The starting design is a 63-residue minibinder that lays two helices against peptide deformylase from Bacillales and runs its C-terminal loop along the target's backbone. All structures here are models of the two proteins together, and every binding outcome is predicted from them, not measured.

Target sequence: MAIRIIVKDPDPVLREPAMEVTKFNSNLKKLLKDMAETMYDADGVGLAAPQVGISKRVIVVDIGDENGLIEMVNPVIVEEEGEQLGPEGCLSIPNLNGDVMRSDRIVVKGQNSDGETFTVEAQGFLSRAFQHEVDHLNGILFTDLAESVYDISERQKKGGE

Starting binder: ESFEQELGKELLRALRAERAEVRRRIAAGELSEAEQAEAKQMLRRNRQAVEALLREKGIPFYG

The two are predicted to dock like this:
Amino acid sequence: MAIRIIVKDPDPVLREPAMEVTKFNSNLKKLLKDMAETMYDADGVGLAAPQVGISKRVIVVDIGDENGLIEMVNPVIVEEEGEQLGPEGCLSIPNLNGDVMRSDRIVVKGQNSDGETFTVEAQGFLSRAFQHEVDHLNGILFTDLAESVYDISERQKKGGE
Amino acid sequence: ESFEQELGKELLRALRAERAEVRRRIAAGELSEAEQAEAKQMLRRNRQAVEALLREKGIPFYG
């Protein structure tokens, strides 16, 4: 087990477009395993490789549902439908939450650790988690998109939410 | 760390622990096909209840 350090905003790696993975080898499998363990240790539902200082297009997601851990390499959102507004937080921005508009349903296409293509149809919270993590691969943080952002230490939402 | 943040984390841990126990029992041959279906439905209901509670309280999950 290897818990990695979660980098924090404004670390420049969080703003770099991540590189596509072209080699599906033991280093990739180790990265995926370490990212999952890091996500679980932090009580997160998702993690993108830039958040552990690795500028590669690799994500892990587990919202605690029956799908379990989803490890996806080179993810691309290929369908989007609907809208949802809801709260998000980020392990790389620990003091802030915000309300972010996302697609309600998506289809995301990517590869497993062996390079085999697969798709996930996601709705609701799972859809939100995937969109959040894919944004990390493009150097986009939820604070860029949020309609409202608030400091968790203040304990109250602003604007009558 | 606020009470609401800790609550969200505790509920997520509980969902994951429950799923892990169901998977262990299936792998150990402890559940019939009908019991497996019941367990999976229970996991789905509990996740939905947690999501509804966290939405009501404005507590996000973290990515």

On the binder's first helix, L12 rests against target V45, R13 and R19 form salt bridges with target D43 and D62, and R16 hydrogen-bonds to the target's backbone. On the second helix, R44 pairs with target E66 and E51 lies against target F125. In the tail, F61 contacts target V45 and F125, while Y62 and G63 make main-chain hydrogen bonds with target V45, G89 and L91. Each trial mutates the running best, initially this design, and is compared with it.

Trial 1 makes G58→V, and computed binding goes down sharply. G58, in the loop leading to the binder's tail, only grazes target P87 and Y150. The valine variant cannot be placed reliably on the target, so its contacts are unknown. Glycine allows backbone angles that a β-branched residue resists, and the loop may need that freedom to position the tail.

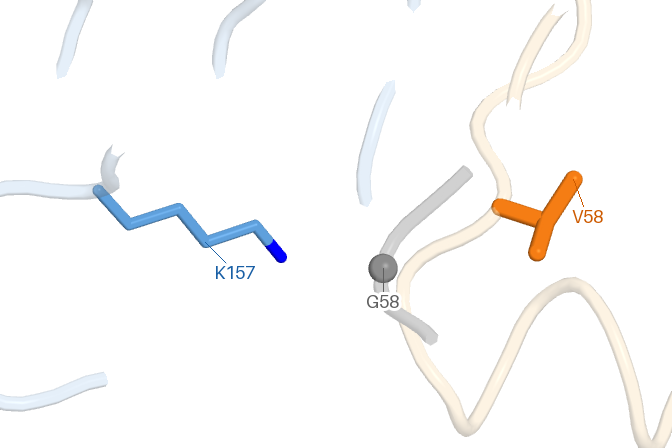
G58→V overlaid on the earlier design's pose, with the old side chain in gray, the new one in orange and target K157 in blue. Here and below, any dashes link polar atoms that lie close in one sampled model; the discussion ignores those that don't recur across predictions.

Trial 2, R16→V, sends computed binding far down. The arginine on the first helix lies against target Y40 and hydrogen-bonds to the backbone of target G44 and D62. Valine is short and has no side-chain hydrogen-bond donor, which may be why the variant finds no dependable binding position.

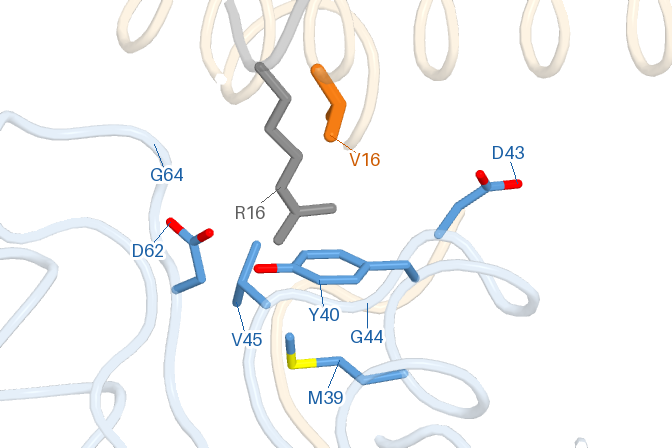
R16→V among target Y40, D43, G44 and D62.

Trial 3 combines Q5→S/F61→L/Y62→M, and computed binding drops steeply. Beforehand, binder Q5 touches target I152, F61 meets target V45 and F125, and Y62 covers target G89, C90 and L91 while bonding to N97. No trustworthy arrangement emerges afterward. Removing both aromatic rings from the tail is a plausible cause, though no single mutation can be blamed.

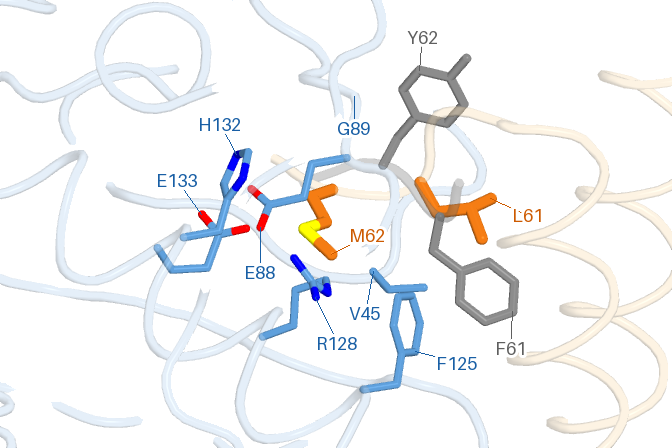
F61→L/Y62→M with target V45, E88, G89 and F125.

With S2→G/R19→T/Y62→W in trial 4, computed binding goes down. G2, at the binder's N-terminal end, only brushes target Q156. T19 keeps the hydrogen bond to the backbone of target D65 but gives up the salt bridge with target D62. W62 retains most of the tyrosine's contacts but loses target I152 and the hydrogen bond to target N97. Either lost polar interaction could contribute.

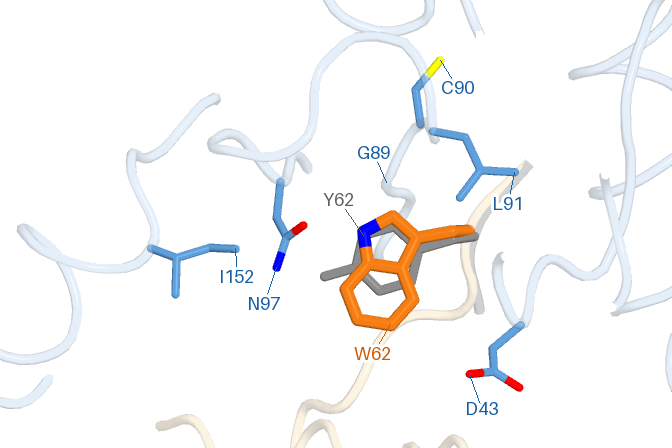
Y62→W beside target G89, C90, L91 and N97.

Trial 5 introduces F3→P/E4→D/E56→A, and computed binding goes up. None of the old residues has a lasting contact with the target. P3 and D4 now skim target Q156 and R155, while A56 on the second helix stays out of contact. Elsewhere, binder L15 gains contact with target G64, and binder R23 bonds to the backbone of target E66. Proline and aspartate both suit the start of a helix, so the benefit may be structural, but their shares cannot be separated from that of A56. All three mutations are carried forward.

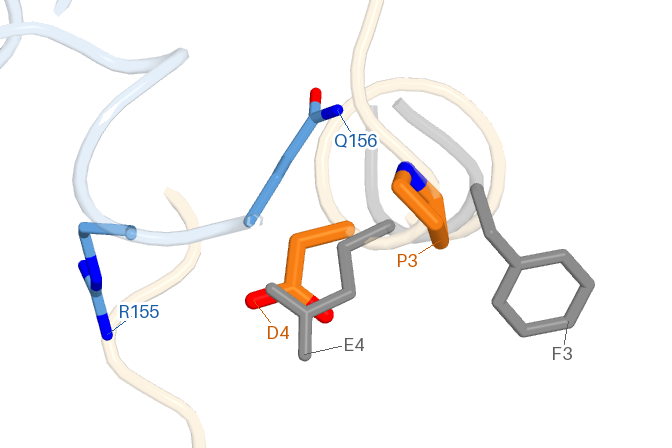
F3→P/E4→D near target R155 and Q156.

In trial 6, A39→G leaves computed binding about where it was. Neither residue at this second-helix position engages the target, and glycine's usual cost to a helix does not show. The running best keeps A39.

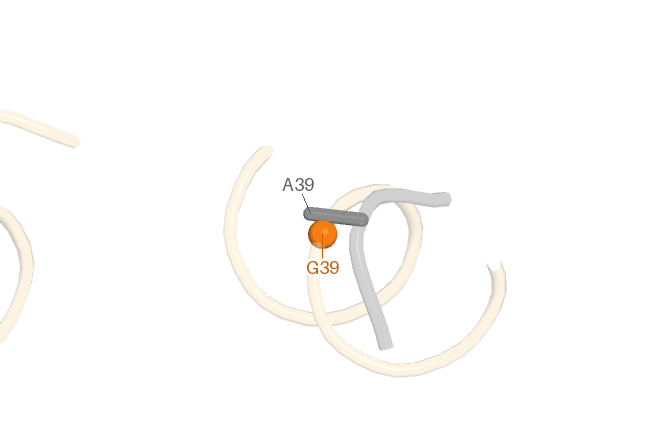
A39→G, with no target residue close enough to draw.

Trial 7 tests K9→Q, and computed binding holds steady. Both side chains reach from the first helix to target D43, suggesting that the positive charge adds little here. The contacts of binder Q5 with target I152 and binder L15 with target G64 lapse without evident cost. The mutation is not kept.

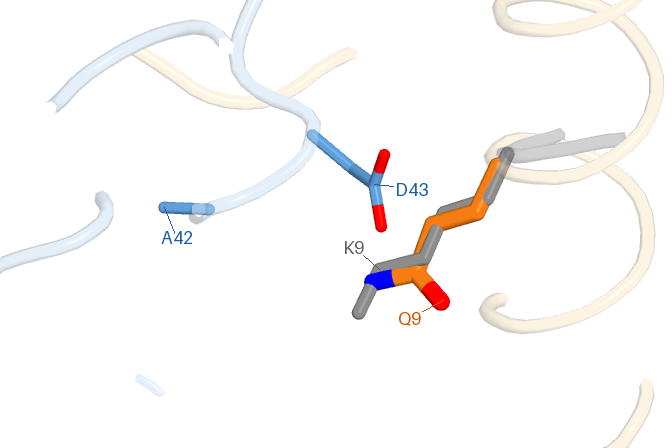
K9→Q next to target A42 and D43.

Trial 8 makes G63→H at the binder's C-terminus, and computed binding rises. Glycine uses only its backbone, hydrogen-bonding to target Q51, G89 and L91. Histidine preserves those bonds and adds a ring that nestles against target V45, A129 and H132, along with a hydrogen bond to target E133. It probably fills a vacant pocket that suits a side chain able both to pack and to hydrogen-bond. H63 joins the running best.

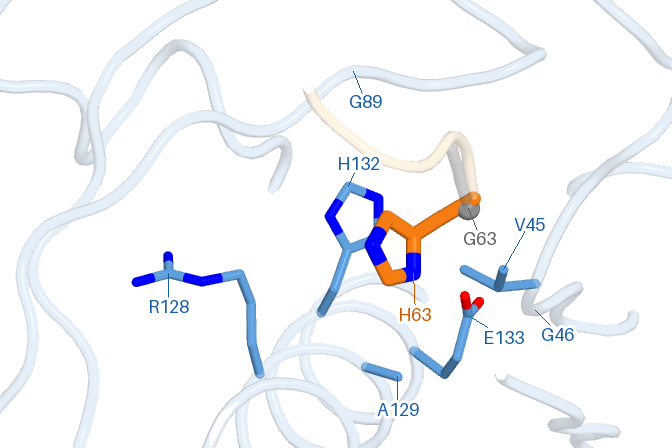
G63→H among target V45, A129, H132 and E133.

L12→F in trial 9 takes computed binding down a long way. Leucine on the first helix contacts target V45, whereas phenylalanine spreads across target D43 to V45 and D62 to G64. Meanwhile, binder R16 loses its hydrogen bond to the backbone of target D62, and binder F61 loses its main-chain bond with target G89. The larger ring seems to win its contacts by displacing more useful ones.

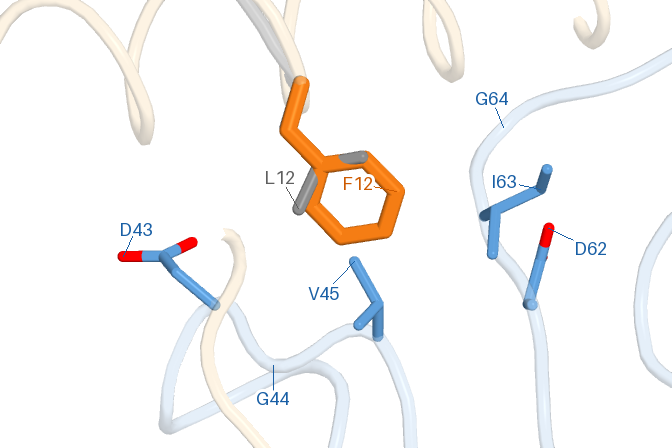
L12→F with target D43, G44, V45, D62, I63 and G64.

Trial 10 brings L15→M/R16→K/R47→D, and computed binding falls heavily. M15 sits more firmly on target G64 than leucine does. K16 keeps the arginine's bonds to the target backbone but not its salt bridge with target D62, and binder R19 loses its bridge to that aspartate too. D47 still touches target D65 but cannot pair with target E66 as R47 does. Poorer charge matching with this acidic loop is a likely explanation for the set as a whole.

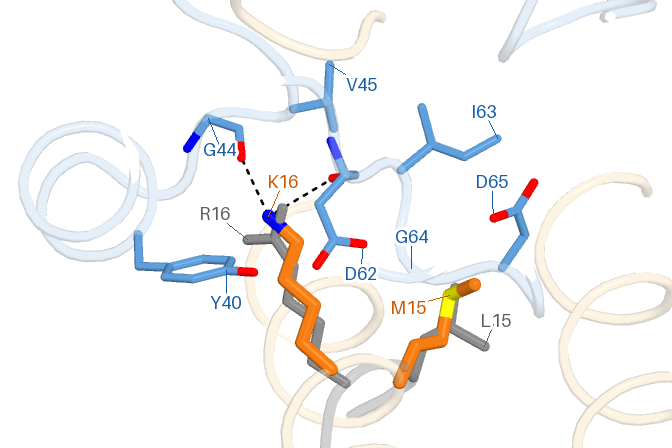
L15→M/R16→K facing target Y40, G44, D62 and G64.

Trial 11, I26→V, makes no appreciable difference to computed binding. This first-helix position has no regular contact with the target before or after the side chain is trimmed, and I26 stays.

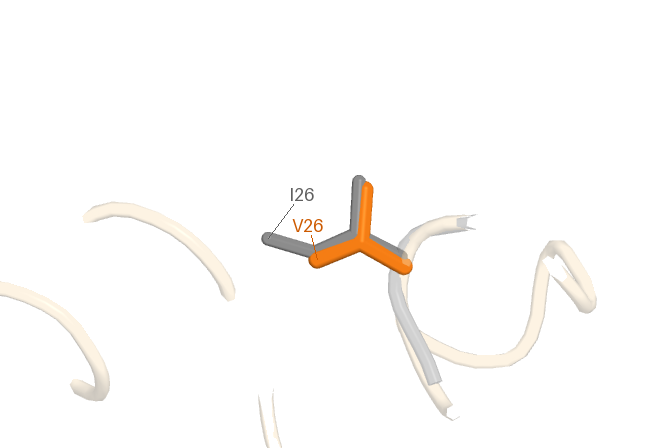
I26→V, with no target residue within drawing range.

Trial 12 tries L15→F, and computed binding goes down markedly. Leucine on the first helix makes only glancing contact with target G64. Phenylalanine presses on target G64 and D65, and binder R23 loses its bond to the backbone of target E66. A rigid ring may crowd this loop, although the contacts do not fully explain so large a drop.

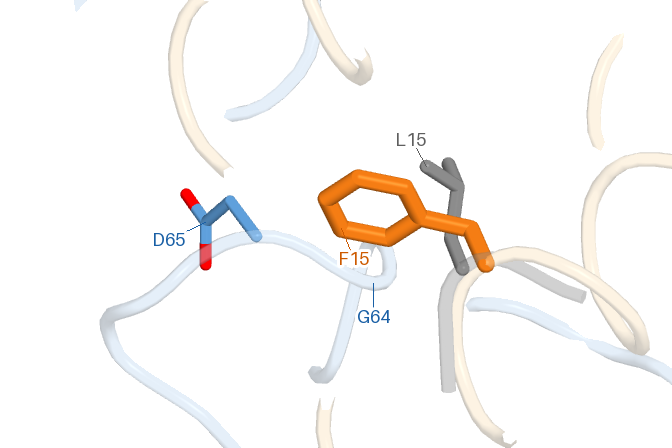
L15→F beside target G64 and D65.

After E51→M in trial 13, computed binding is far lower. Glutamate on the second helix lies against target F125, but methionine meets target G64 instead, and the whole binder shifts. Its N-terminal region lets go of target Q156 and I152, and binder R16 takes up a salt bridge with target D43. The glutamate may help set how the helices sit on the target.

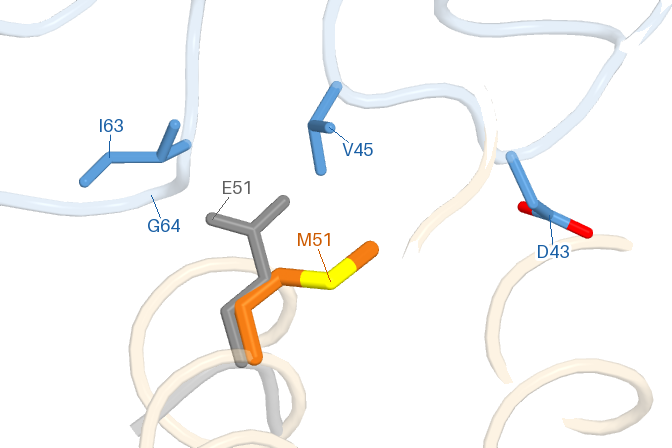
E51→M with target D43, V45, I63 and G64, the old binder overlaid on the variant's pose.

Trial 14 makes R16→M, which lowers computed binding. Methionine is long enough to touch target Y40, D62 and G64, but the salt bridge with target D62 and the bonds to the target backbone disappear. Taken with the valine result, this suggests that the position needs both reach and arginine's charged, hydrogen-bonding tip.

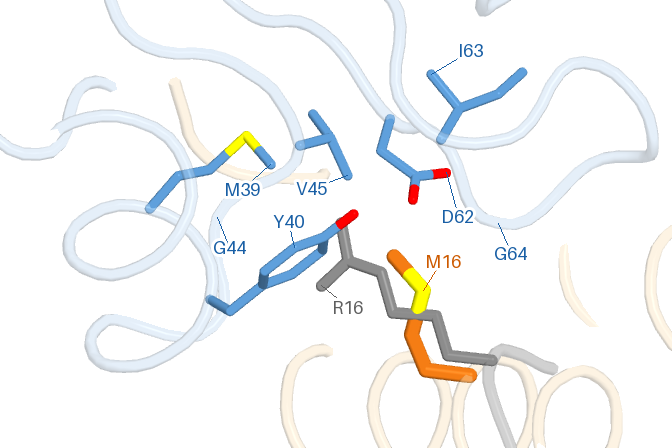
R16→M among target Y40, G44, D62 and G64.

Trial 15 combines R47→N/G58→I/F61→M, and computed binding plunges. In the running best, R47 contacts target D65 and E66, G58 lies at the interface's edge, and F61 rests on target V45 and F125. The variant has no reliable placement to compare. As in trial 1, a β-branched residue replaces the loop glycine, but the other mutations may matter too.

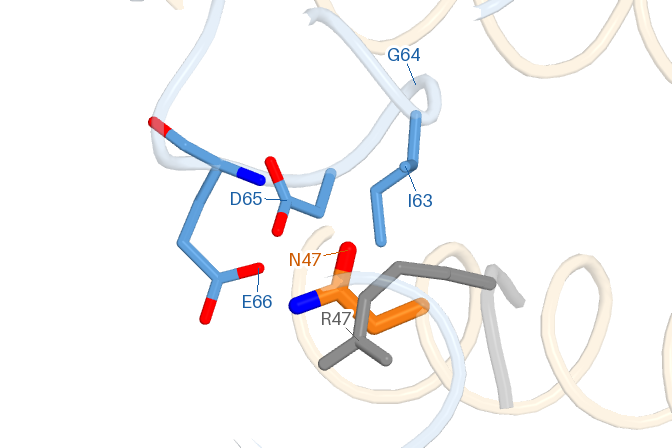
R47→N overlaid on the earlier design's pose, near target I63, G64, D65 and E66.

In trial 16, R47→A moves computed binding up. Alanine keeps the contact with target D65 and forfeits the salt bridge with target E66, whose backbone bond to binder R23 also goes. In exchange, binder L43 reaches target E66, and binder E51 hydrogen-bonds to the backbone of target F125. A small, helix-friendly side chain may let the second helix settle more snugly. A47 is carried forward.

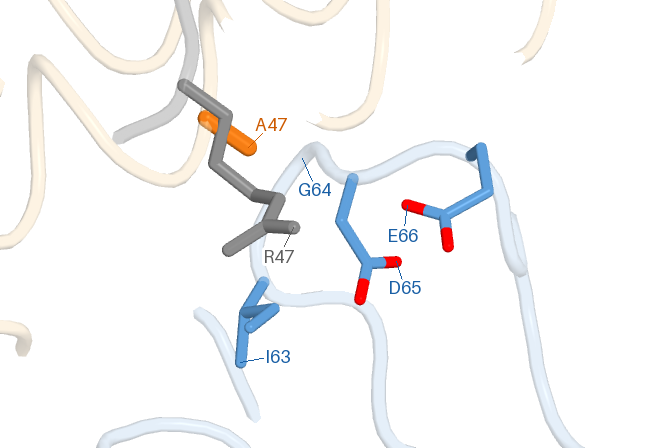
R47→A facing target I63, G64, D65 and E66.

Trial 17 introduces L15→T/E51→W/F61→W, and computed binding goes down steeply. T15 loses touch with target G64. W51 spreads over target V45, I63 and F125, bonding to the backbone of I63 instead of F125. W61 keeps target V45 and meets R128, but loses target F125 and the main-chain bond with G89. Binder L12 and R16 also lose their holds on target V45 and the target backbone, respectively, so two tryptophans may be more than this space can accommodate.

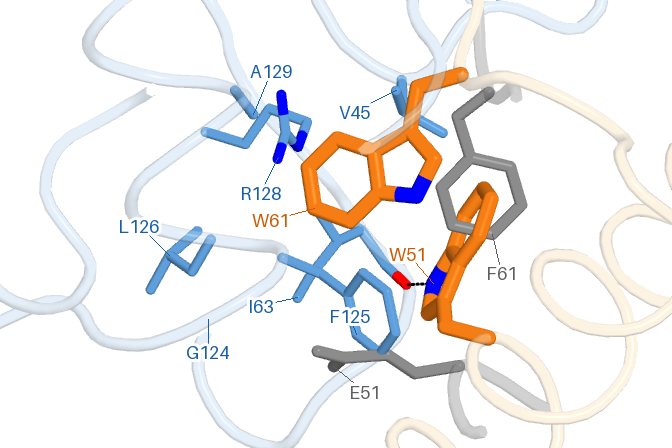
E51→W/F61→W around target V45, I63, F125 and R128.

Trial 18 repeats L12→F, now with A47 present, and computed binding declines, though less severely than in trial 9. The ring adds target I63 to leucine's contact with V45, while binder E51 loses its backbone bond to target F125 and binder L54 parts from that residue. Once more, extra bulk here appears to disturb contacts elsewhere.

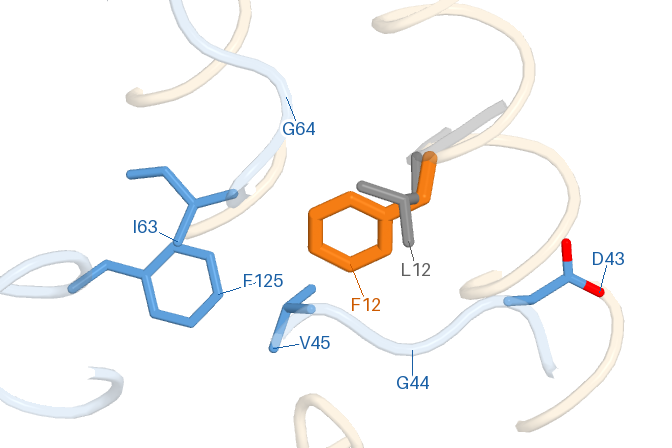
L12→F with target V45, I63, G64 and F125.

Trial 19 makes A14→Q/K40→R/Y62→R, and computed binding is essentially unchanged. Binder position 14 stays off the interface, and R40 touches target E66 as the lysine does. R62 retains the tyrosine's main-chain bond with target V45, contact with L91 and hydrogen bond to N97, and adds bonds to the backbone of target C90 and P94. Binder F61 loses its bond with target G89, so gains and losses may cancel. These mutations are not kept.

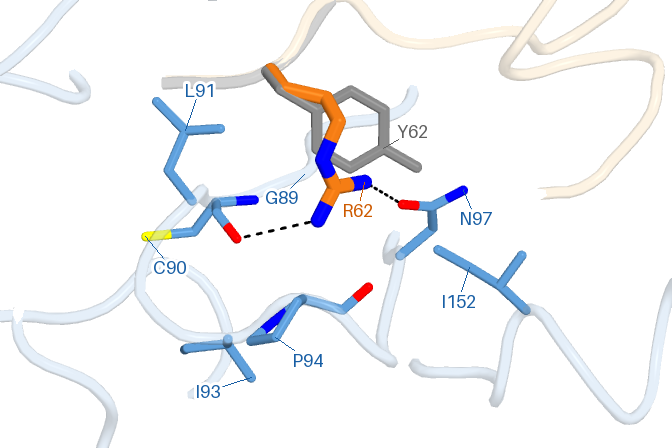
Y62→R beside target C90, L91, P94 and N97.

The best design overall is the one from trial 16, carrying F3→P/E4→D/R47→A/E56→A/G63→H. Its computed binding is far above that of the start, and its interface is modeled with confidence.

Final binder: ESPDQELGKELLRALRAERAEVRRRIAAGELSEAEQAEAKQMLRRNAQAVEALLRAKGIPFYH

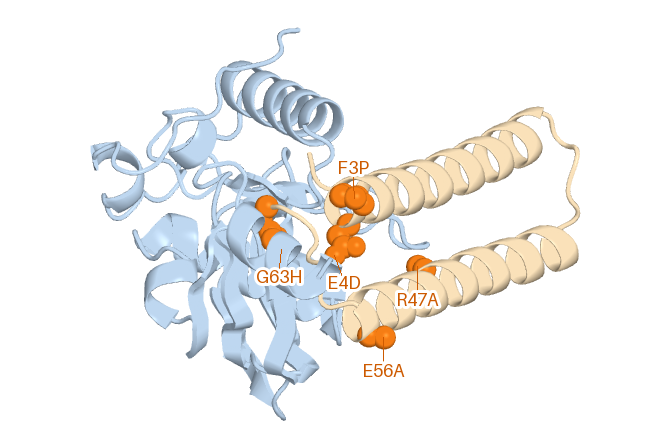
The whole final complex, with the target in pale blue, the binder in pale orange and the side chains that differ from the start as orange spheres.

Against this target, the predictions favor a binder whose tail pairs with the backbone of target V45, G89 and L91. Histidine at binder position 63 adds packing and a hydrogen bond to target E133. Position 62 appears to suit a long side chain that can bond to target N97, as tyrosine and arginine do. Glycine is preferred at 58, and phenylalanine is the safest choice at 61, although it is only ever replaced alongside other residues.

On the binder's helices, the predictions favor leucine at 12 against target V45, arginine at 16 to reach the backbone of target G44 and D62, a small alanine at 47, and glutamate at 51 beside target F125. Binder R13, R19 and R44 match the target's acidic loops, though none is tested alone, and P3, D4 and A56 are supported only as a group. The changes to avoid are phenylalanine at 12 or 15, a nonpolar residue at 16 or 51, and β-branching at 58. Added bulk that dislodges existing hydrogen bonds repeatedly lowers computed binding, even when the new side chain touches more of the target.